Q: The eye goes first to a tyrosine in a strand at the centre of this site. The target is a tRNA-splicing endonuclease subunit Sen15 domain-containing protein from the yeast family Phaffomycetaceae, and the binder is an 84-residue miniprotein. What does that tyrosine do? Here are the two starting sequences.
Target: MSALHQVKQNLLFYSLWTDVKEVPLKEETVLSGIPKNHLLGDDEEEGNQGGVPAPIKPEFVLPIMLGEQLTPSRLSTVFEQLHSPKRLVAGVVNDDGTVVYYIVHNGIAKPKKN
Starting binder: SNIYLVEPMGSDPTTLTIGASLNLNLVIEQMKIAKKGENKKERRIILDYSAKNARKAIKMLDEEIYPELKKEAKKILKEVEALQ

Here is the predicted structure of the unmutated complex.
């Protein structure tokens, strides 16, 4: 079973995401969905703006088998095709079939040094 | 962009070990990009983030549980610093 299908099943039935869809790209297929809860780090989006939590936004999930290479070239291609979101979730399928998740931030290069 | 930061969404040993390996693989590939780069400013930015990723990988790894991988992470950090 592919990493795509294993992560999709995990999102739907264990992480309880909604609106989970396959998003075909040129060289691979990713997932999109709405997390059940705000992801780690979402506090910056809420700020001190009156205490009303923002709606949970759709996120992209890149499915990866353990041992598969996650390279800057691969990430650049995926992010560009997704219209450069500020982050995505990587779902890594371990040897025992469990899925572990990571937030991948799309470049935090500071404009510096001429 | 050729700069990416990977953050674990858990703190268990499996999540941290895989996360450290992902960051180290990115550092290795980013060093190759930096060595080929013509733009001095872009090269510096890539190397600075690579050092950050390597330091993050080192922090993810417990010395008693993963001594060899932590040693490798420290070696990779030294290689990044030599290129800076």

A: It is the target's Y102, and much of the starting binder gathers around it. V6, P8 and M9 from the binder's first strand and the loop after it touch it, as do T15, I18 and L22 from the first helix. The backbones of T15 and G19 also hydrogen-bond to it. On one side, the binder's strand pairs with target residues Y101, I103, H105 and G107. On another, binder residue Y4 reaches a patch formed by the target's P72, L75 and F79. All of this is modelled: the structures are computed, and wherever we speak of better or worse binding, that is a calculation's forecast and not a laboratory result.

Q: Start with the binder's first helix. What does the mutant N25T/Q30H do, with both positions on the side facing the target's 69–72 loop and helix start?

A: Predicted binding is stronger, so this mutant becomes the working design. Q30 makes only slight contact with the target's P72, while H30 rests firmly against it. Position 25 stays marginal, with N25 grazing Q69 and T25 grazing L70. A likely reason for the gain is that histidine's aromatic ring suits a proline surface better than glutamine's flexible polar chain. The two mutations came together, though, so the credit can't be assigned for certain.

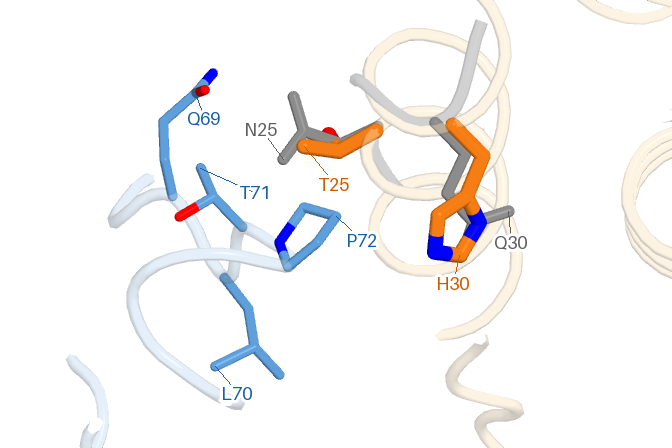
Close-up of N25T/Q30H near target residues Q69, L70, T71 and P72, with the old side chains in gray, the new ones in orange and the target in blue. Dashes in these pictures mark polar contacts in a single prediction; some don't hold up in repeat predictions, and the text doesn't count them.

Q: Now M9L/S11D/T25N. Positions 9 and 11 are in the loop between the first strand and first helix, and position 25 returns to asparagine.

A: This one also scores above the working design and replaces it. M9 already touches the target's Y101, Y102 and I103 and pairs with Y101 through its backbone. L9 keeps all that and adds L39 and L40, probably because leucine is a good match for a greasy pocket. Neither D11 nor N25 has a steady target contact. The model also loses hydrogen bonds made by I3, Y4 and L5, so the contacts don't all point the same way, and the three mutations can't be separated.

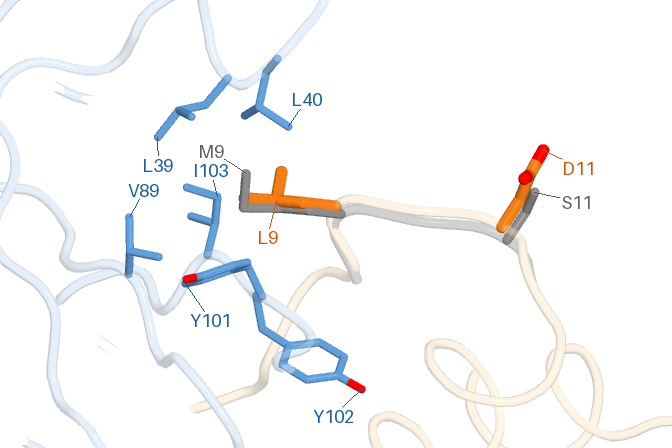
Close-up of M9L/S11D, with target residues L39, L40, V89, Y101, Y102 and I103 drawn.

Q: What about N39H, in the loop between the two helices?

A: There is a predicted gain, and N39H is carried forward. The side chain itself doesn't explain it, since neither N39 nor H39 touches the target steadily. Changes appear elsewhere: the backbone bonds from I3 to G107 and L5 to H105 return, as does Y4's bond to the backbone of S76. Meanwhile I33 lets go of P72, and Y49 lets go of I108. How a loop mutation would cause this is not clear from the contacts.

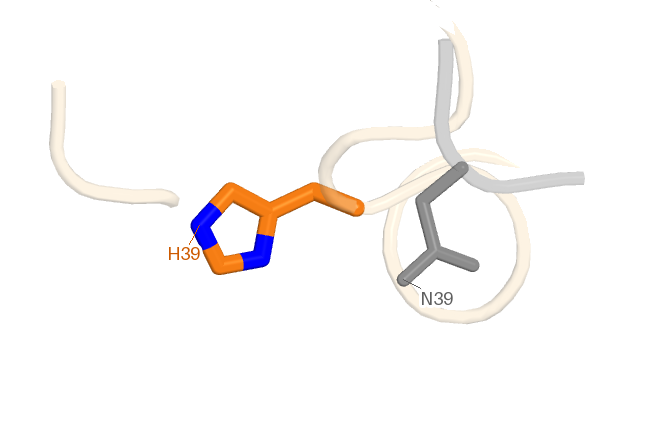
Close-up of N39H, with the earlier binder laid onto the new pose and no target residue close enough to be drawn.

Q: Next, E7K/P8D/N25Q: two neighbours in the first strand, plus the helix position facing the 69–72 stretch.

A: Predicted binding is weaker, and the working design stays. E7 hydrogen-bonds to the target's H105 and touches L40. K7 loses both and keeps only the backbone pairing with I103. D8 still touches Y102, as P8 does. N25 bonds to the backbone of L70, whereas Q25 turns to Q69 instead. One plausible cost is placing a charged aspartate against the aromatic Y102, but the trio doesn't show which mutation is to blame.

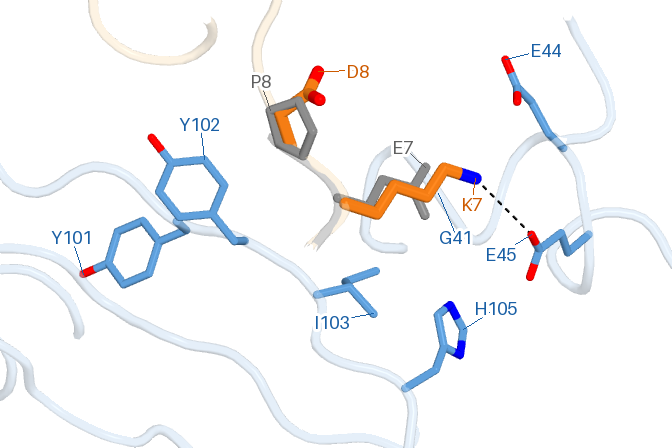
Close-up of E7K/P8D, with target residues G41, E44, E45, Y101, Y102, I103 and H105 drawn.

Q: And L9V/I46V, which shortens one side chain in the loop after the first strand and another in the second helix?

A: The mutant comes out level with the working design, which is kept. V9 gives up L40 but holds L39, Y101, Y102 and I103, along with the backbone pairing to Y101. I46 sits against the target's I108, and V46 only grazes it. Both replacements remain hydrophobic, which may be why the trimming costs so little.

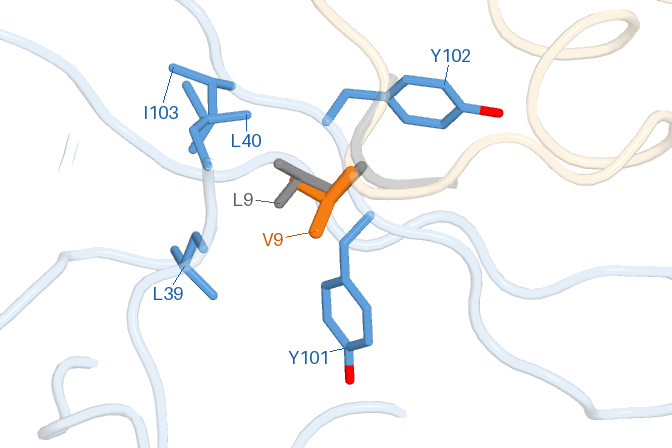
Close-up of L9V, with target residues L39, L40, Y101, Y102 and I103 drawn.

Q: Consider Y4G/L5E/L26D, two first-strand residues and one in the first helix.

A: A large predicted loss, so nothing is carried forward. In the working design, Y4 covers P72, L75, F79 and N106 and bonds to the backbone of S76. L5 pairs with H105, and L26 lies on T71, P72 and L75. The mutant's placement on the target isn't predicted reliably, so its new contacts can't be read. The likely problem is the removal of a large aromatic group and the arrival of two acidic ones where greasy side chains had been. Their separate shares are unknown.

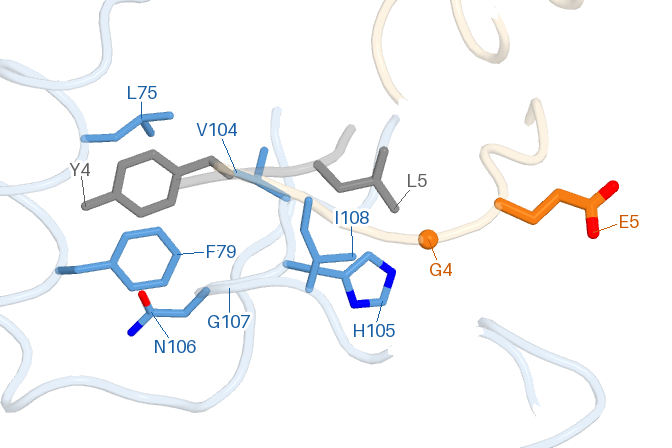
Close-up of Y4G/L5E laid onto the earlier design's pose, with target residues L75, F79, V104, H105, N106, G107 and I108 drawn.

Q: Then Y4L/L22M/H30W, which keeps all three positions hydrophobic or aromatic?

A: It scores far below the working design, which remains in place. L4 still reaches P72, L75 and F79 but loses N106 and the bond to S76's backbone, since leucine has no hydroxyl. M22 keeps Y102 but drops L70. W30 has no steady contact with the target, while H30 rested on P72. Each position gives something up, so the loss can't be pinned on one of them.

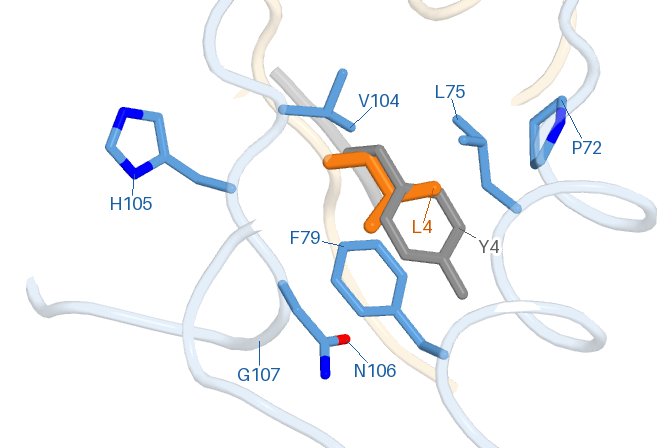
Close-up of Y4L, with target residues P72, L75, F79, V104, H105, N106 and G107 drawn.

Q: Y4F/L5Y leaves a ring at position 4 and puts a tyrosine beside it. How does that fare?

A: Worse than the working design, by the prediction, so it is set aside. F4 covers the same greasy patch and N106, and now touches S76's side too, but it can't make the hydrogen bond to S76's backbone. Y5 keeps both the pairing and the contact with H105. The missing hydroxyl at position 4 is a reasonable suspect, though the bulkier residue at position 5 could also contribute.

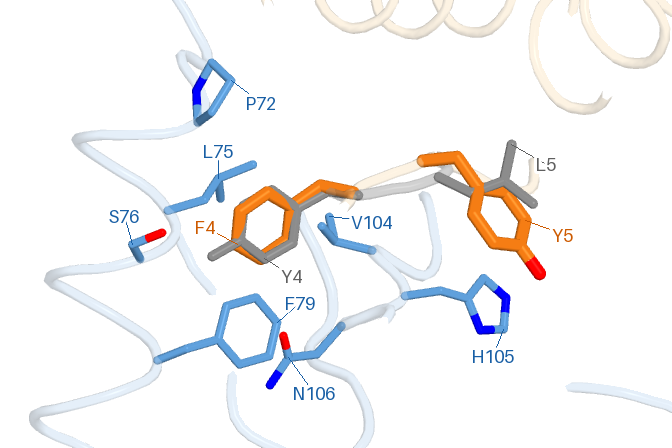
Close-up of Y4F/L5Y, with target residues P72, L75, S76, F79, V104, H105 and N106 drawn.

Q: How about I3L/L22F/H39F, spread over the start of the chain, the first helix and the loop between helices?

A: No real change is predicted, and the working design stands. L3 keeps I3's backbone bond to G107 and its contact with I108. F22 holds on to L70 and Y102 and adds V92. F39, like H39, has no steady contact. The new side chains at 3 and 22 are still hydrophobic, which fits the level result.

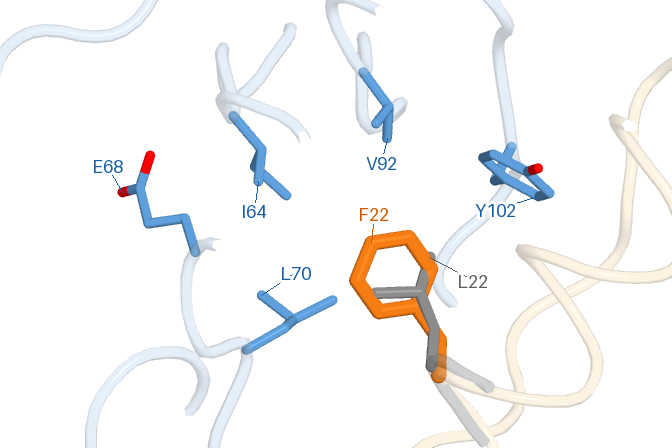
Close-up of L22F, with target residues I64, E68, L70, V92 and Y102 drawn.

Q: Take L26M alone, in the middle of the first helix.

A: Predicted binding is about equal, so the mutation isn't adopted. L26 touches T71, P72 and L75. M26 exchanges T71 for L70 and keeps the other two. Methionine is similarly greasy, a likely reason the swap is tolerated even though the hydrogen bonds from I3 and N25 drop out of the model.

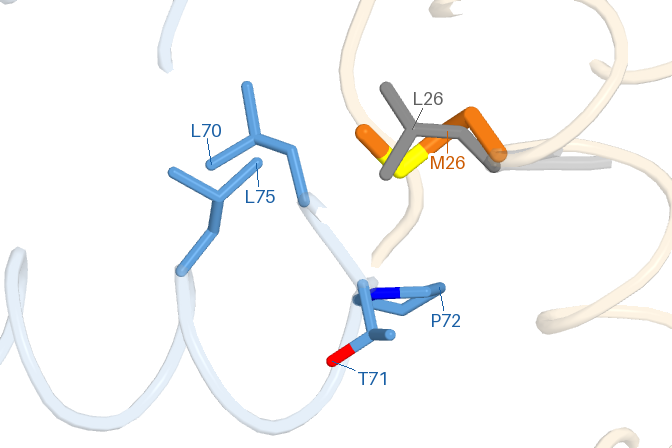
Close-up of L26M, with target residues L70, T71, P72 and L75 drawn.

Q: And L26S at the same position?

A: Predicted binding is far weaker, and the working design is retained. S26 has no steady contact with the target, so the hold on T71, P72 and L75 is gone. Because this is a single mutation, the loss belongs to position 26. Serine is probably too small and too polar to fill leucine's place.

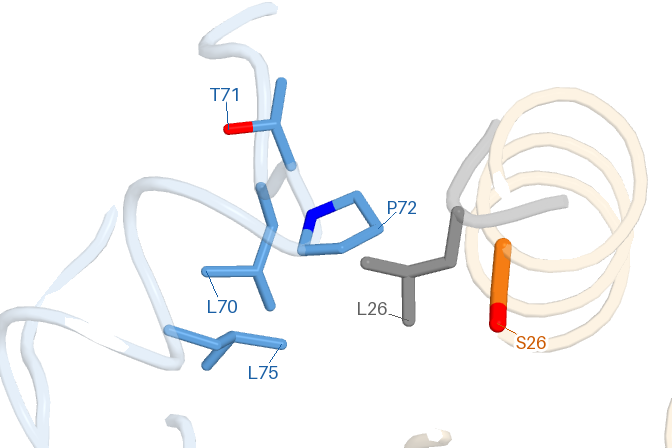
Close-up of L26S, with target residues L70, T71, P72 and L75 drawn.

Q: Now L9V by itself, without any change at position 46.

A: It matches the working design, which is kept. V9 again loses L40 while keeping L39, Y101, Y102, I103 and the backbone pairing. Losing one methylene's worth of greasy surface appears affordable here.

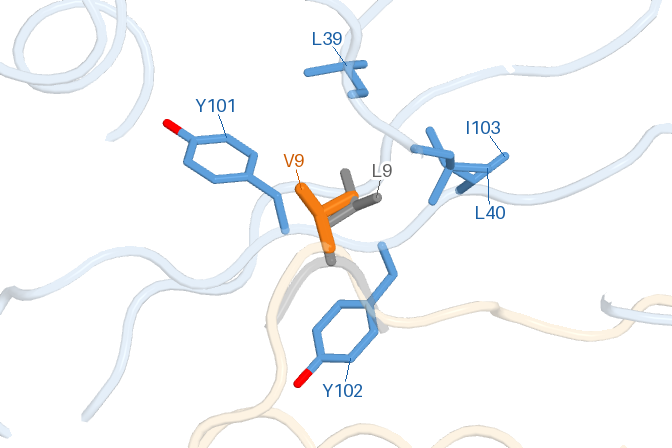
Close-up of L9V as a single mutation, with target residues L39, L40, Y101, Y102 and I103 drawn.

Q: What does P8L do in the first strand?

A: Nothing much, according to the prediction, and P8 stays. Both P8 and L8 lie against the target's Y102, and either offers it a nonpolar surface. L9's backbone bond to Y101 disappears from the model, yet the result doesn't move.

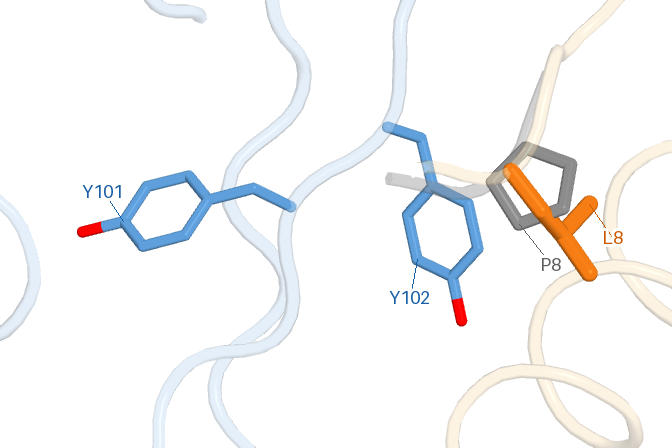
Close-up of P8L, with target residues Y101 and Y102 drawn.

Q: And I3L alone, near the start of the chain?

A: The two designs are on a par, so I3 remains. L3 makes only light contact with G107 and I108, without I3's backbone bond. The contacts look poorer, but the prediction doesn't register a cost, and they don't say why.

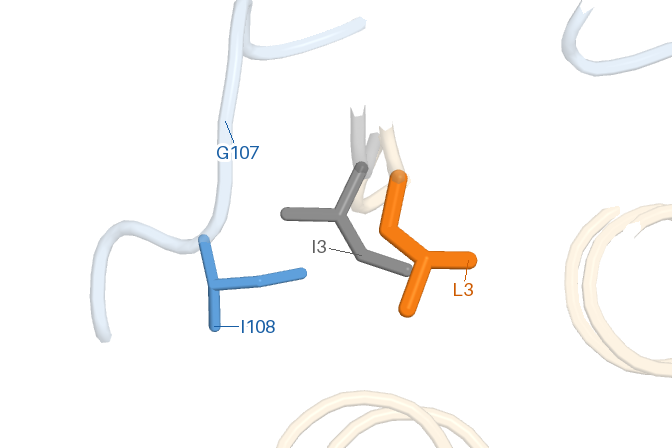
Close-up of I3L, with target residues G107 and I108 drawn.

Q: L5I/E7K changes two residues in the first strand. What happens there?

A: Predicted binding holds steady, and the mutant isn't carried forward. I5 trades the pairing and contact with H105 for contact with I108. K7 loses L40 and H105 but keeps its backbone pairing with I103. So K7 can sit in a design that holds its level, which makes it doubtful that E7K alone explains the weaker E7K/P8D/N25Q.

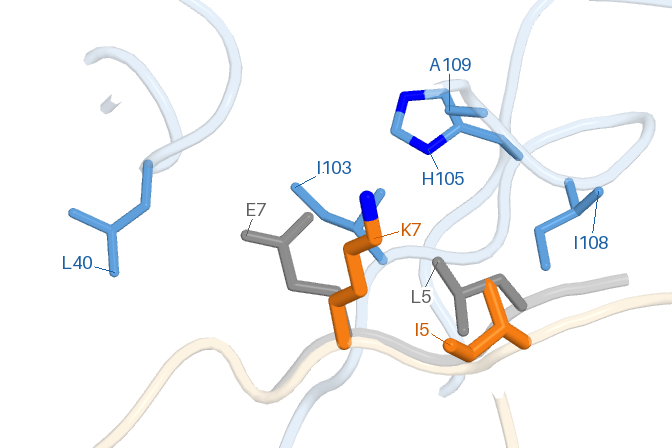
Close-up of L5I/E7K, with target residues L40, I103, H105, I108 and A109 drawn.

Q: What about V6I/N25E, one residue in the strand and one in the helix?

A: It neither gains nor loses noticeably, so the working design is unchanged. I6 keeps V6's contact with Y102 and adds V104, as a larger greasy side chain might. E25 gives up N25's bond to the backbone of L70 and only brushes Q69. Any small effects may cancel.

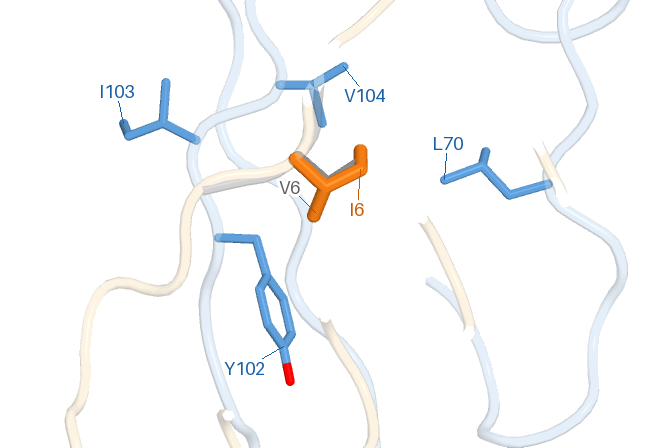
Close-up of V6I, with target residues L70, Y102, I103 and V104 drawn.

Q: Which design is the best overall, then?

A: The one established by N39H. Relative to the start it carries M9L/S11D/Q30H/N39H, and its predicted binding is far stronger, with a confidently modelled interface.
Best design: SNIYLVEPLGDDPTTLTIGASLNLNLVIEHMKIAKKGEHKKERRIILDYSAKNARKAIKMLDEEIYPELKKEAKKILKEVEALQ

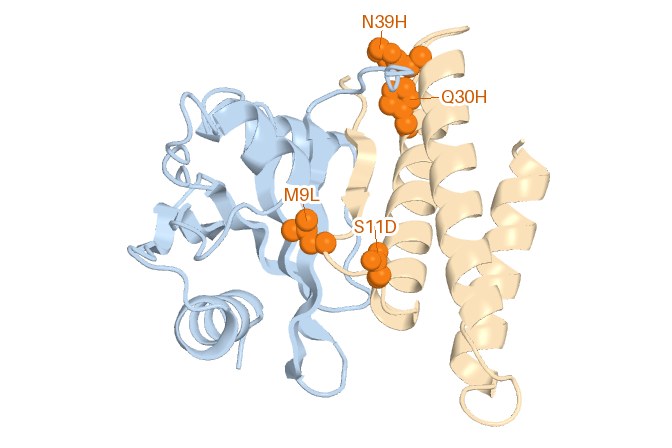
The whole final complex, with the target in pale blue, the binder in pale orange and the side chains that differ from the start as orange spheres.

Q: So what does this target want from a binder?

A: The predictions favor a greasy first strand and helix closing around Y102, with a tyrosine at one edge. At position 4, keep Y: it covers P72, L75 and F79 and bonds to S76's backbone. G, L and F there all came in weaker mutants, though never alone.

Position 26 needs a sizeable hydrophobic residue against P72 and L75. L and M perform alike, S alone costs a great deal, and D appeared in another large loss. Position 9 also wants a hydrophobic side chain, and L or V will do.

Around Y102, position 6 accepts V or I and position 8 accepts P or L; D at 8 is best avoided, though it was tested only in a group. L at 22 is a sound choice, and F seems acceptable. At position 5, L or I is safer than E or Y, whose mutants both did worse. Position 3 takes I or L.

At position 30, H against P72 is favored over W, again with some doubt because of the accompanying mutations. Position 7 holds E in the best design, but K can be tolerated. Position 25 looks forgiving, and H39 helps for reasons the contacts leave open. Above all, avoid putting small, polar or acidic side chains where the binder meets the P72 and L75 patch.